Interviewer: What surface does this binder cover? The target is 3-hydroxylacyl-ACP dehydratase from a Gammaproteobacteria bacterium.

Target sequence: MKLDRNAICELIPHAGTMCLLDGVETWDENRIICTARTHYSPDNPLRSARGVPAITALEYGAQAMAVHGGLRARIQRRCISNGYLAAVHDARFHIDRLDLVQQPLIIDAVRLISSDMNQIYQIEIRATKLSIAEARLTIINLLELER

Starting minibinder, 94 residues: MSLIIRYVLRAKDGRVFRFEQRFGDDGTIHVVVVTADGEEVFDEDIAFPEDLDPASAFTRAFIKVLQHLRDNYELSSEFDVDAIGAFEDEEDEQ

Modelled complex:
């Protein structure tokens, strides 16, 4: 099932000006593949005088997780949870700047563990066959942890 | 009401940084980063657009910290980060 940018931005509405993804190519219960061209857009809110640093790939990954969570929640007829980044493991960046990549980004997010409180994904970001970044991201719902 | 998340970053080269992000009532995130020895390497209030949700704001602040460490402290391309505590401070403790 494919989604366009408008559908993505509605799933994560509070990311408005930072809605970085432009498509969902496919998804199922355990995986989502998203695309983005915003890394070479002059309007990218993560851009600085030095372009769009590769470290921002973590935000692309986090947004893919959020979209996947929203799609899964919609099927389960649940509200979208407020998930906070709790861990980044085995992060590796193979380039310095995303804005120099002249191809669409592919954000490939595989859900490894899902519980009521924790979502753990393996994230891979690539362009065609060029590996750009990978990391294992953990998102948690903090409002339930401290109460 | 304030949300506080504390993190530890462990770079592959063995360096360790601790940082705290505090979401304030004024729509800013106060971020302090220290080395393992307690040297302060970042202390800023970061403002975000009013329509940006708190979780996204925390992620952007987190990314700004990582970029600062890469730019100024030669943070390697490989690292781990873990939250070591998360709190919601609804009480005026002073």
């Amino acid at each position: 099932m494919k989604l366009d940018r408008n559908a993505i931005c509605e799933l994560i509405p509070h990311a408005g000006t930072m809605c970085l993804l432009d498509g969902v190519e496919t998804w199922d219960e355990n995986r989502i593949i998203c695309t983005a061209r915003t890394h070479y857009s002059p309007d990218n809110p993560l851009r600085s005088a030095r372009g769009v640093p590769a470290i921002t790939a973590l935000e692309y990954g986090a947004q893919a997780m959020a979209v996947h969570g929203g799609l899964r929640a919609r099927i389960q007829r649940r509200c979208i949870s407020n998930g906070y980044l709790a861990a980044v493991h085995d992060a590796r960046f193979h380039i310095d700047r995303l804005d120099l990549v002249q191809q669409p980004l592919i954000i490939d997010a595989v859900r490894l563990i899902s519980s009521d409180m924790n979502q753990i994904y393996q994230i891979e970001i690539r362009a065609t066959k060029l590996s750009i970044a990978e990391a294992r991201l953990t998102i948690i719902n903090l409002l339930e942890l401290e109460r | 009401m304030s949300l506080i998340i504390r993190y530890v970053l462990r770079a592959k080269d063995g360096r360790v940084f601790r940082f705290e992000q505090r979401f304030g009532d004024d729509g800013t995130i106060h971020v302090v980063v220290v080395t393992a020895d307690g040297e302060e390497v970042f202390d800023e209030d970061i403002a975000f657009p009013e329509d940006l949700d708190p979780a996204s704001a925390f992620t952007r602040a987190f990314i700004k910290v990582l970029q600062h460490l890469r730019d100024n402290y030669e943070l390697s391309s490989e690292f781990d980060v873990d939250a070591i505590g998360a709190f919601e401070d609804e009480e005026d403790e002073q």

Designer: It covers an exposed strand edge, roughly target Y84 to F93, and a neighbouring helix bearing target I55 and E59. The binder's fifth strand pairs with that edge, and its first helix lies alongside. All structures and outcomes here are computed, not measured.

Interviewer: Each variant is compared with the parent, the best design so far. Take L52F, D71E and A86S. Binder L52 touches target M18, D71 forms a salt bridge with target R50, and A86 meets target L142. Is this variant a weaker or stronger partner?

Designer: Apparently neither, in the prediction. F52 still meets target M18, E71 touches target R50 without the bridge, and S86 loses its contact. That bridge may be dispensable.

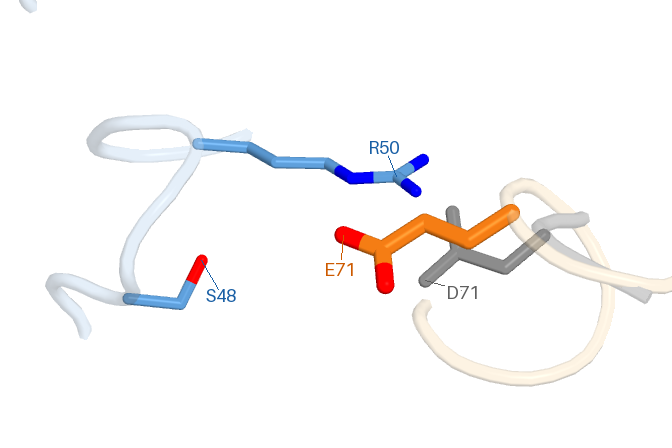
D71E near target S48 and R50, with the old side chain gray, the new one orange and target residues blue. Throughout, dashed lines are the polar contacts of just the one model drawn; the text follows the consensus of the predictions, so the two can differ.

Interviewer: Binder F58 rests on target Y84, R60 on target M18, and F62 on target L85 and V88. Verdict on F58Y, R60P and F62Y?

Designer: Predicted to be detrimental. Both tyrosines keep those partners and P60 adds target L46 and E59, but binder L3 and A55 leave target Y84. Proline may strain the helix, and the hydroxyls may suit nonpolar surroundings poorly.

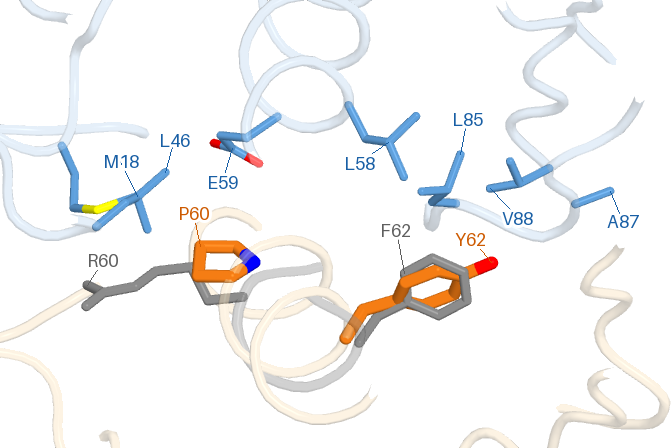
R60P and F62Y with target M18, L46, E59, L85 and V88.

Interviewer: Binder A55 touches target Y84, Q67 touches target P53 and I55, and A83 pairs through its backbone with target A86. Are A55G, Q67A and A83L neutral for binding?

Designer: No, they're predicted to be beneficial, and this becomes the parent. G55 only grazes target G83 and Y84, A67 keeps target P53, and L83 preserves the pairing. Leucine suits a strand better than alanine and offers more nonpolar surface, but no swap can take sole credit.

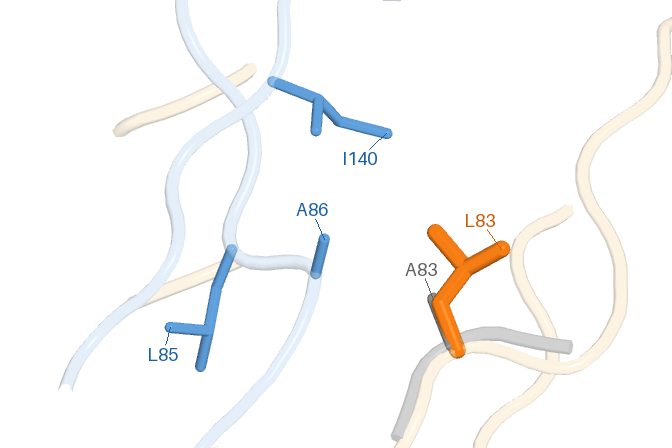
A83L beside target L85, A86 and I140.

Interviewer: Binder P54 lies on target Y84, next to the lightly touching G55, and L83 sits on target A86. Do P54L, G55A and L83A compromise recognition?

Designer: Yes, predicted recognition suffers. L54 moves to target L142, A55 contacts target N82, G83 and Y84, and A83 stays paired. Two swaps undo recent changes, hinting that G55 or L83 helps, though P54L clouds the comparison.

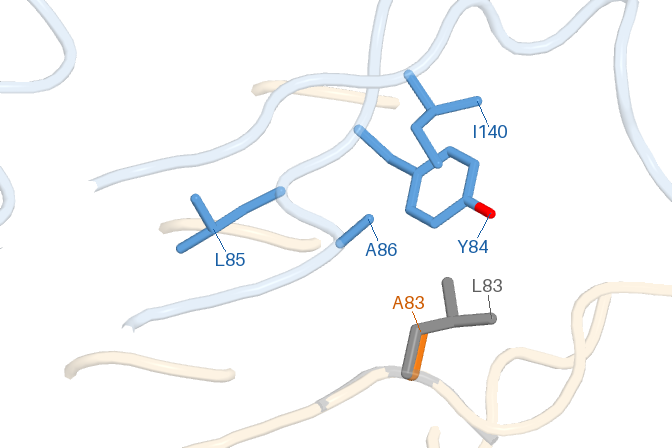
L83A with target Y84, L85, A86 and I140.

Interviewer: Binder Y7 hydrogen-bonds to the target L85 backbone, I63 nestles against target T56, L58 and E59, and A86 touches target L142. Suppose Y7F, I63G and A86V were present. Would this be a poorer binder?

Designer: Yes, a much poorer one by prediction. V86 keeps its contact, but F7 lacks the bonding hydroxyl and G63 merely brushes target I55. Glycine probably leaves a hollow and loosens the binder's helix.

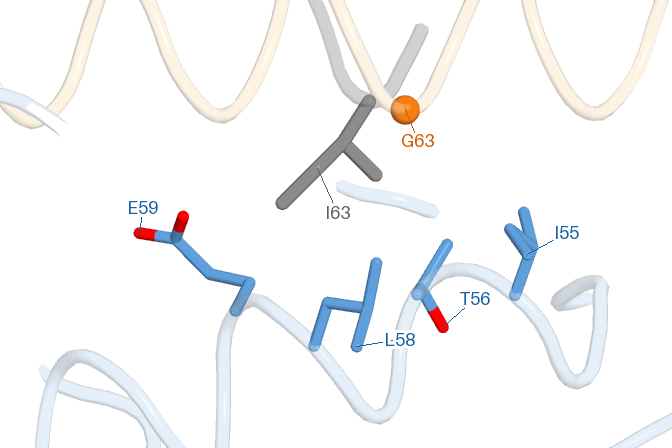
I63G facing target I55, T56, L58 and E59.

Interviewer: Binder I5 touches target Y84 and L142, P54 touches target Y84, and S56 skims target H14 and G83. Do I5V, P54V and S56G make a weaker or stronger partner?

Designer: Weaker, the modelling suggests. V5 retains only target Y84, V54 has no stable contact, and G56 still skims the same residues. Thinner packing or a more flexible helix could be responsible.

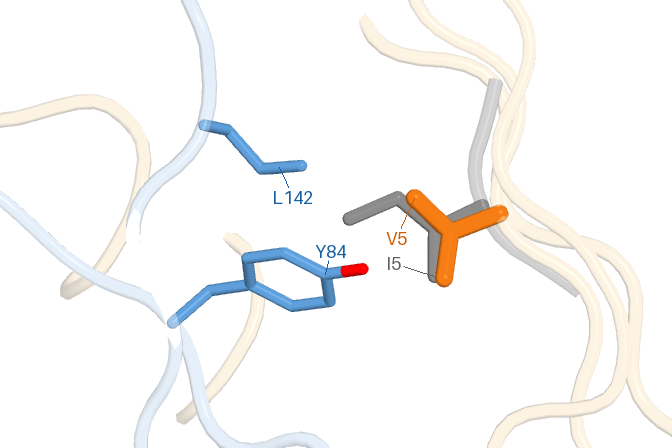
I5V near target Y84 and L142.

Interviewer: Binder F58 leans on target Y84, L75 grazes target I55, and E78 forms a salt bridge with target R92. Verdict on F58Q, L75Q and E78D?

Designer: Detrimental, as computed. Q58 stays on target Y84 and hydrogen-bonds to the target L85 backbone, Q75 loses contact, and D78 keeps the bridge. The new bond may not repay the loss of an aromatic ring.

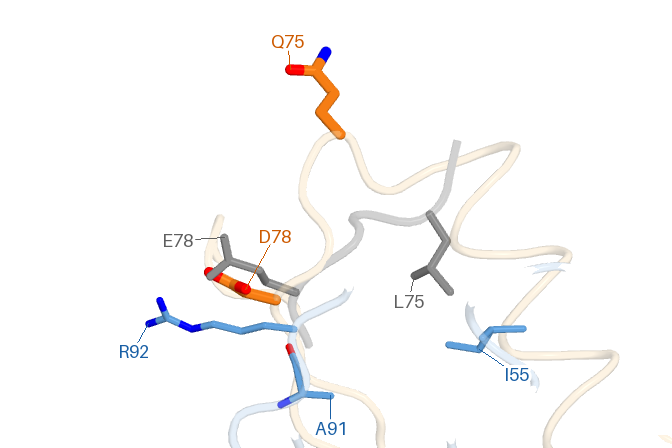
E78D and L75Q with target I55, A91 and R92.

Interviewer: Now I5M, I63V and L66E. Binder I5 meets target Y84 and L142, while I63 and L66 lie on the target helix, L66 against target I55. Is that neutral?

Designer: No, it's predicted to be severely detrimental. No reliable binding arrangement emerges, so new contacts can't be described. Plausibly, glutamate puts a charge into a greasy patch while valine underfills it.

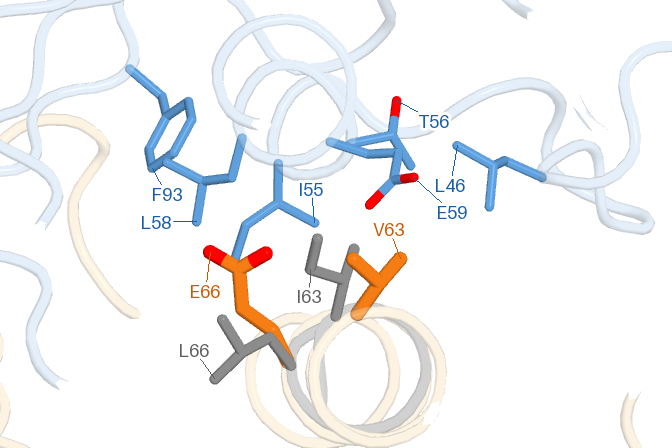
I63V and L66E, overlaid on the parent's pose, with target I55, T56, L58 and E59.

Interviewer: Binder H68 and Y73 have no lasting target contact, while P54 touches target Y84. Do P54V, H68F and Y73H compromise recognition?

Designer: No, predicted recognition is about the same. F68 and H73 stay clear of the target, and V54 just brushes target L142. Valine seems tolerable here, so the earlier setback with P54V may owe more to I5V or S56G.

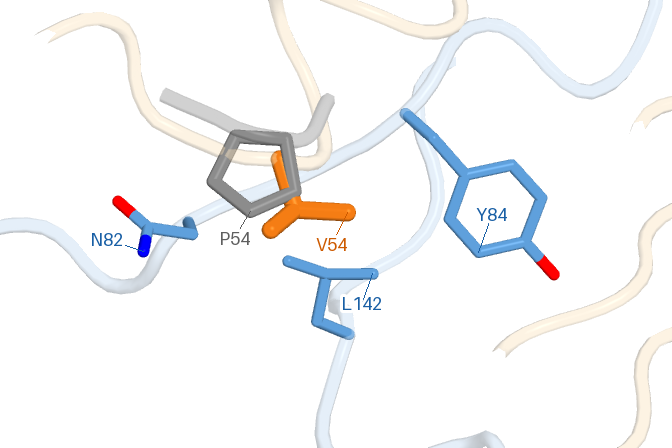
P54V near target N82, Y84 and L142.

Interviewer: Binder D53 touches target H14, L75 grazes target I55, and L83 pairs with target A86. With D53Y, L75Y and L83Y, would the binder be poorer?

Designer: Yes, far poorer in the prediction. Y53 adds target P13 and N82, Y75 still grazes target I55, and Y83 reaches target I140. Binder P54's packing and D71's salt bridge disappear. The rings may be too bulky, but the contacts don't explain so large a drop.

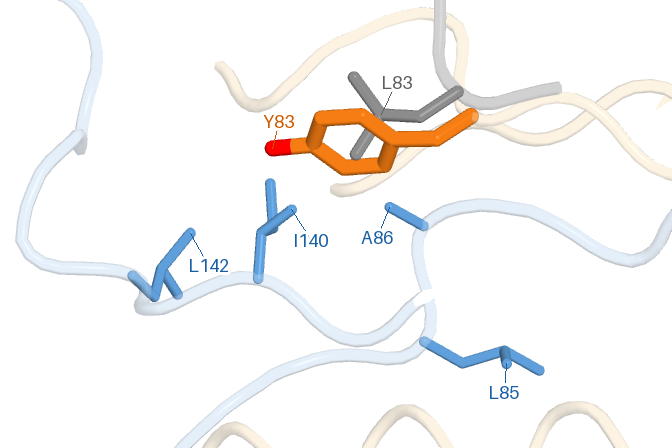
L83Y with target L85, A86, I140 and L142.

Interviewer: Binder D71 and E78 form salt bridges with target R50 and R92, respectively, and F79 sits among target I55, A91 and F93. Weaker or stronger with D71N, E78S and F79Y?

Designer: Much weaker, it appears from the prediction. Both bridges go, although S78 hydrogen-bonds to the target A91 backbone. Y79 keeps its neighbours but brings a hydroxyl into a nonpolar site. Since D71E gave up its bridge harmlessly, I suspect the other two swaps more.

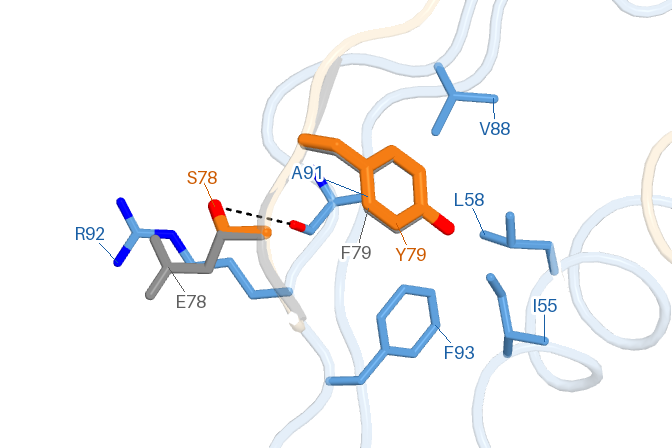
F79Y and E78S with target I55, A91, R92 and F93.

Interviewer: Binder I5 covers target Y84 and L142, D71 pairs with target R50, and S77 makes a backbone bond with target F93. Verdict on I5E, D71E and S77N?

Designer: Computed as neutral. E5 hardly reaches target Y84, E71 again lacks the bridge, and N77 keeps the backbone pairing and adds a hydrogen bond to the target F93 backbone. Either I5's packing matters little or N77 compensates.

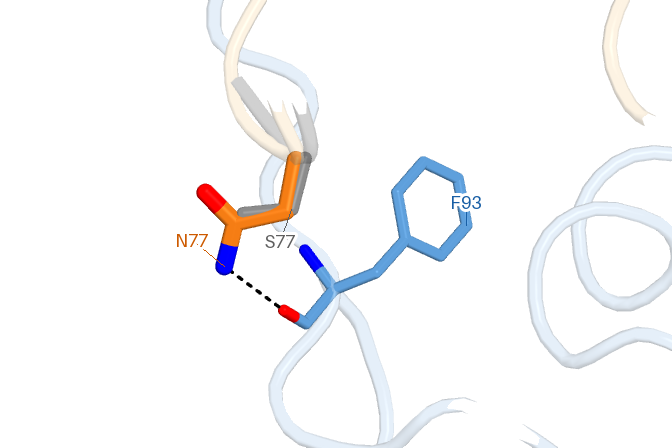
S77N beside target F93.

Interviewer: Binder L3 contacts target Y84 and L142, L66 contacts target I55, and D71 bridges to target R50. Are L3Y, L66Q and D71S neutral?

Designer: No, they're expected to be detrimental. The binder shifts: Y3 and S71 only graze target L142 and R50, respectively, while Q66 stays on target I55. Binder F58 leaves target Y84, and F62 leaves target L85. As with L66E, polarity at that position may be the problem.

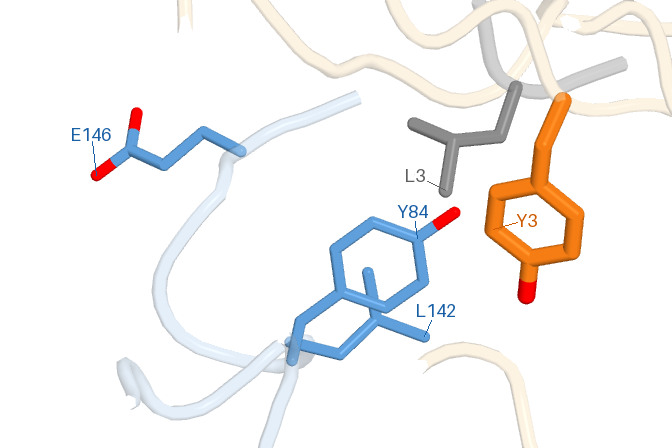
L3Y near target Y84, L142 and E146.

Interviewer: Binder R70 touches target I55 and forms a salt bridge with target D96, and L75 skims target I55. D80 touches target H89 and bonds to the backbone of target D90, a like charge. Do R70M, L75I and D80E compromise recognition?

Designer: No, modelled recognition is essentially unaffected. M70 keeps target I55 without the bridge, and I75 loses contact. E80 behaves like aspartate, so any repulsion from target D90 probably remains.

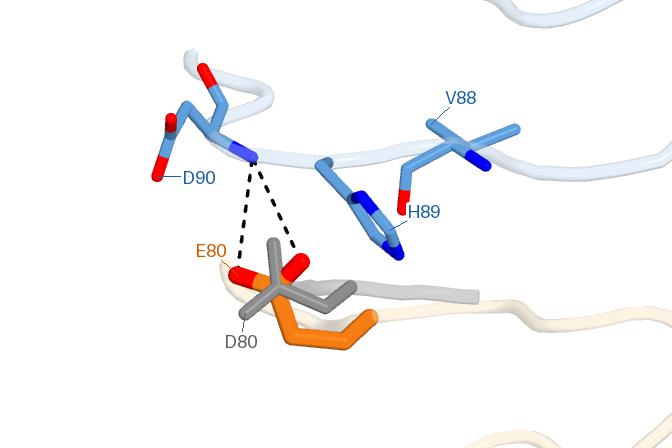
D80E with target V88, H89 and D90.

Interviewer: Binder F48 makes no steady target contact, R60 touches target M18, and D80 sits close to target D90. Suppose F48Y, R60I and D80N were present. A poorer binder?

Designer: No, a better one by prediction, and these swaps are kept. Y48 remains off the interface. I60 packs against target M18 and E59, without the helix strain expected of proline. N80 keeps target H89 and the backbone bond while shedding the like charge. Either could explain the gain.

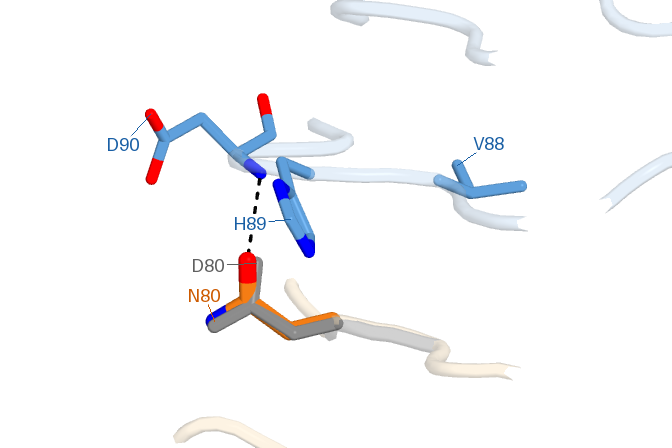
D80N with target V88, H89 and D90.

Interviewer: Which design comes out best overall?

Designer: That one, carrying F48Y, A55G, R60I, Q67A, D80N and A83L. It is predicted to bind far better than the start, with a confidently modelled interface.

Final sequence: MSLIIRYVLRAKDGRVFRFEQRFGDDGTIHVVVVTADGEEVFDEDIAYPEDLDPGSAFTIAFIKVLAHLRDNYELSSEFNVDLIGAFEDEEDEQ

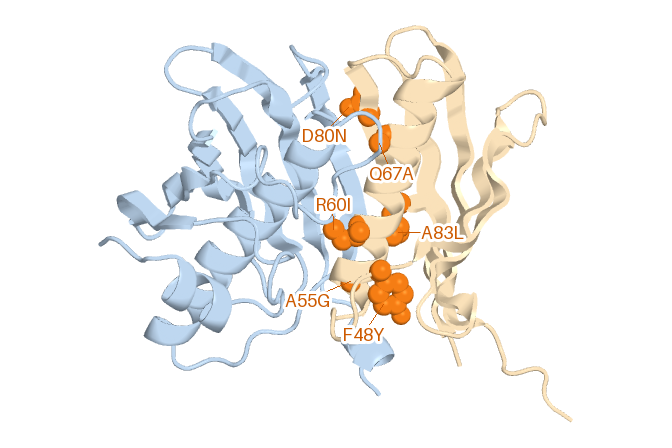
The final complex, with the target pale blue, the binder pale orange and side chains that differ from the start as orange spheres.

Interviewer: So what does this target want?

Designer: The predictions favor a strand, binder positions 77 to 83, paired along the target's edge. It carries an acid at 78 for target R92, phenylalanine at 79, neutral asparagine at 80 beside target D90, and leucine at 83. They also favor nonpolar binder I60, I63 and L66 against the target helix, F58 and F62 on target Y84 and L85, and Y7 bonding to the target L85 backbone. Small residues appear to suit binder 55 and 67, while the salt bridges from binder 70 and 71 look optional.

Because swaps come in groups, the cautions are inferences too. The predictions argue against shrinking binder I63, making L66 polar, putting proline at 60, or introducing tyrosine at the packed positions 58, 62, 79 and 83.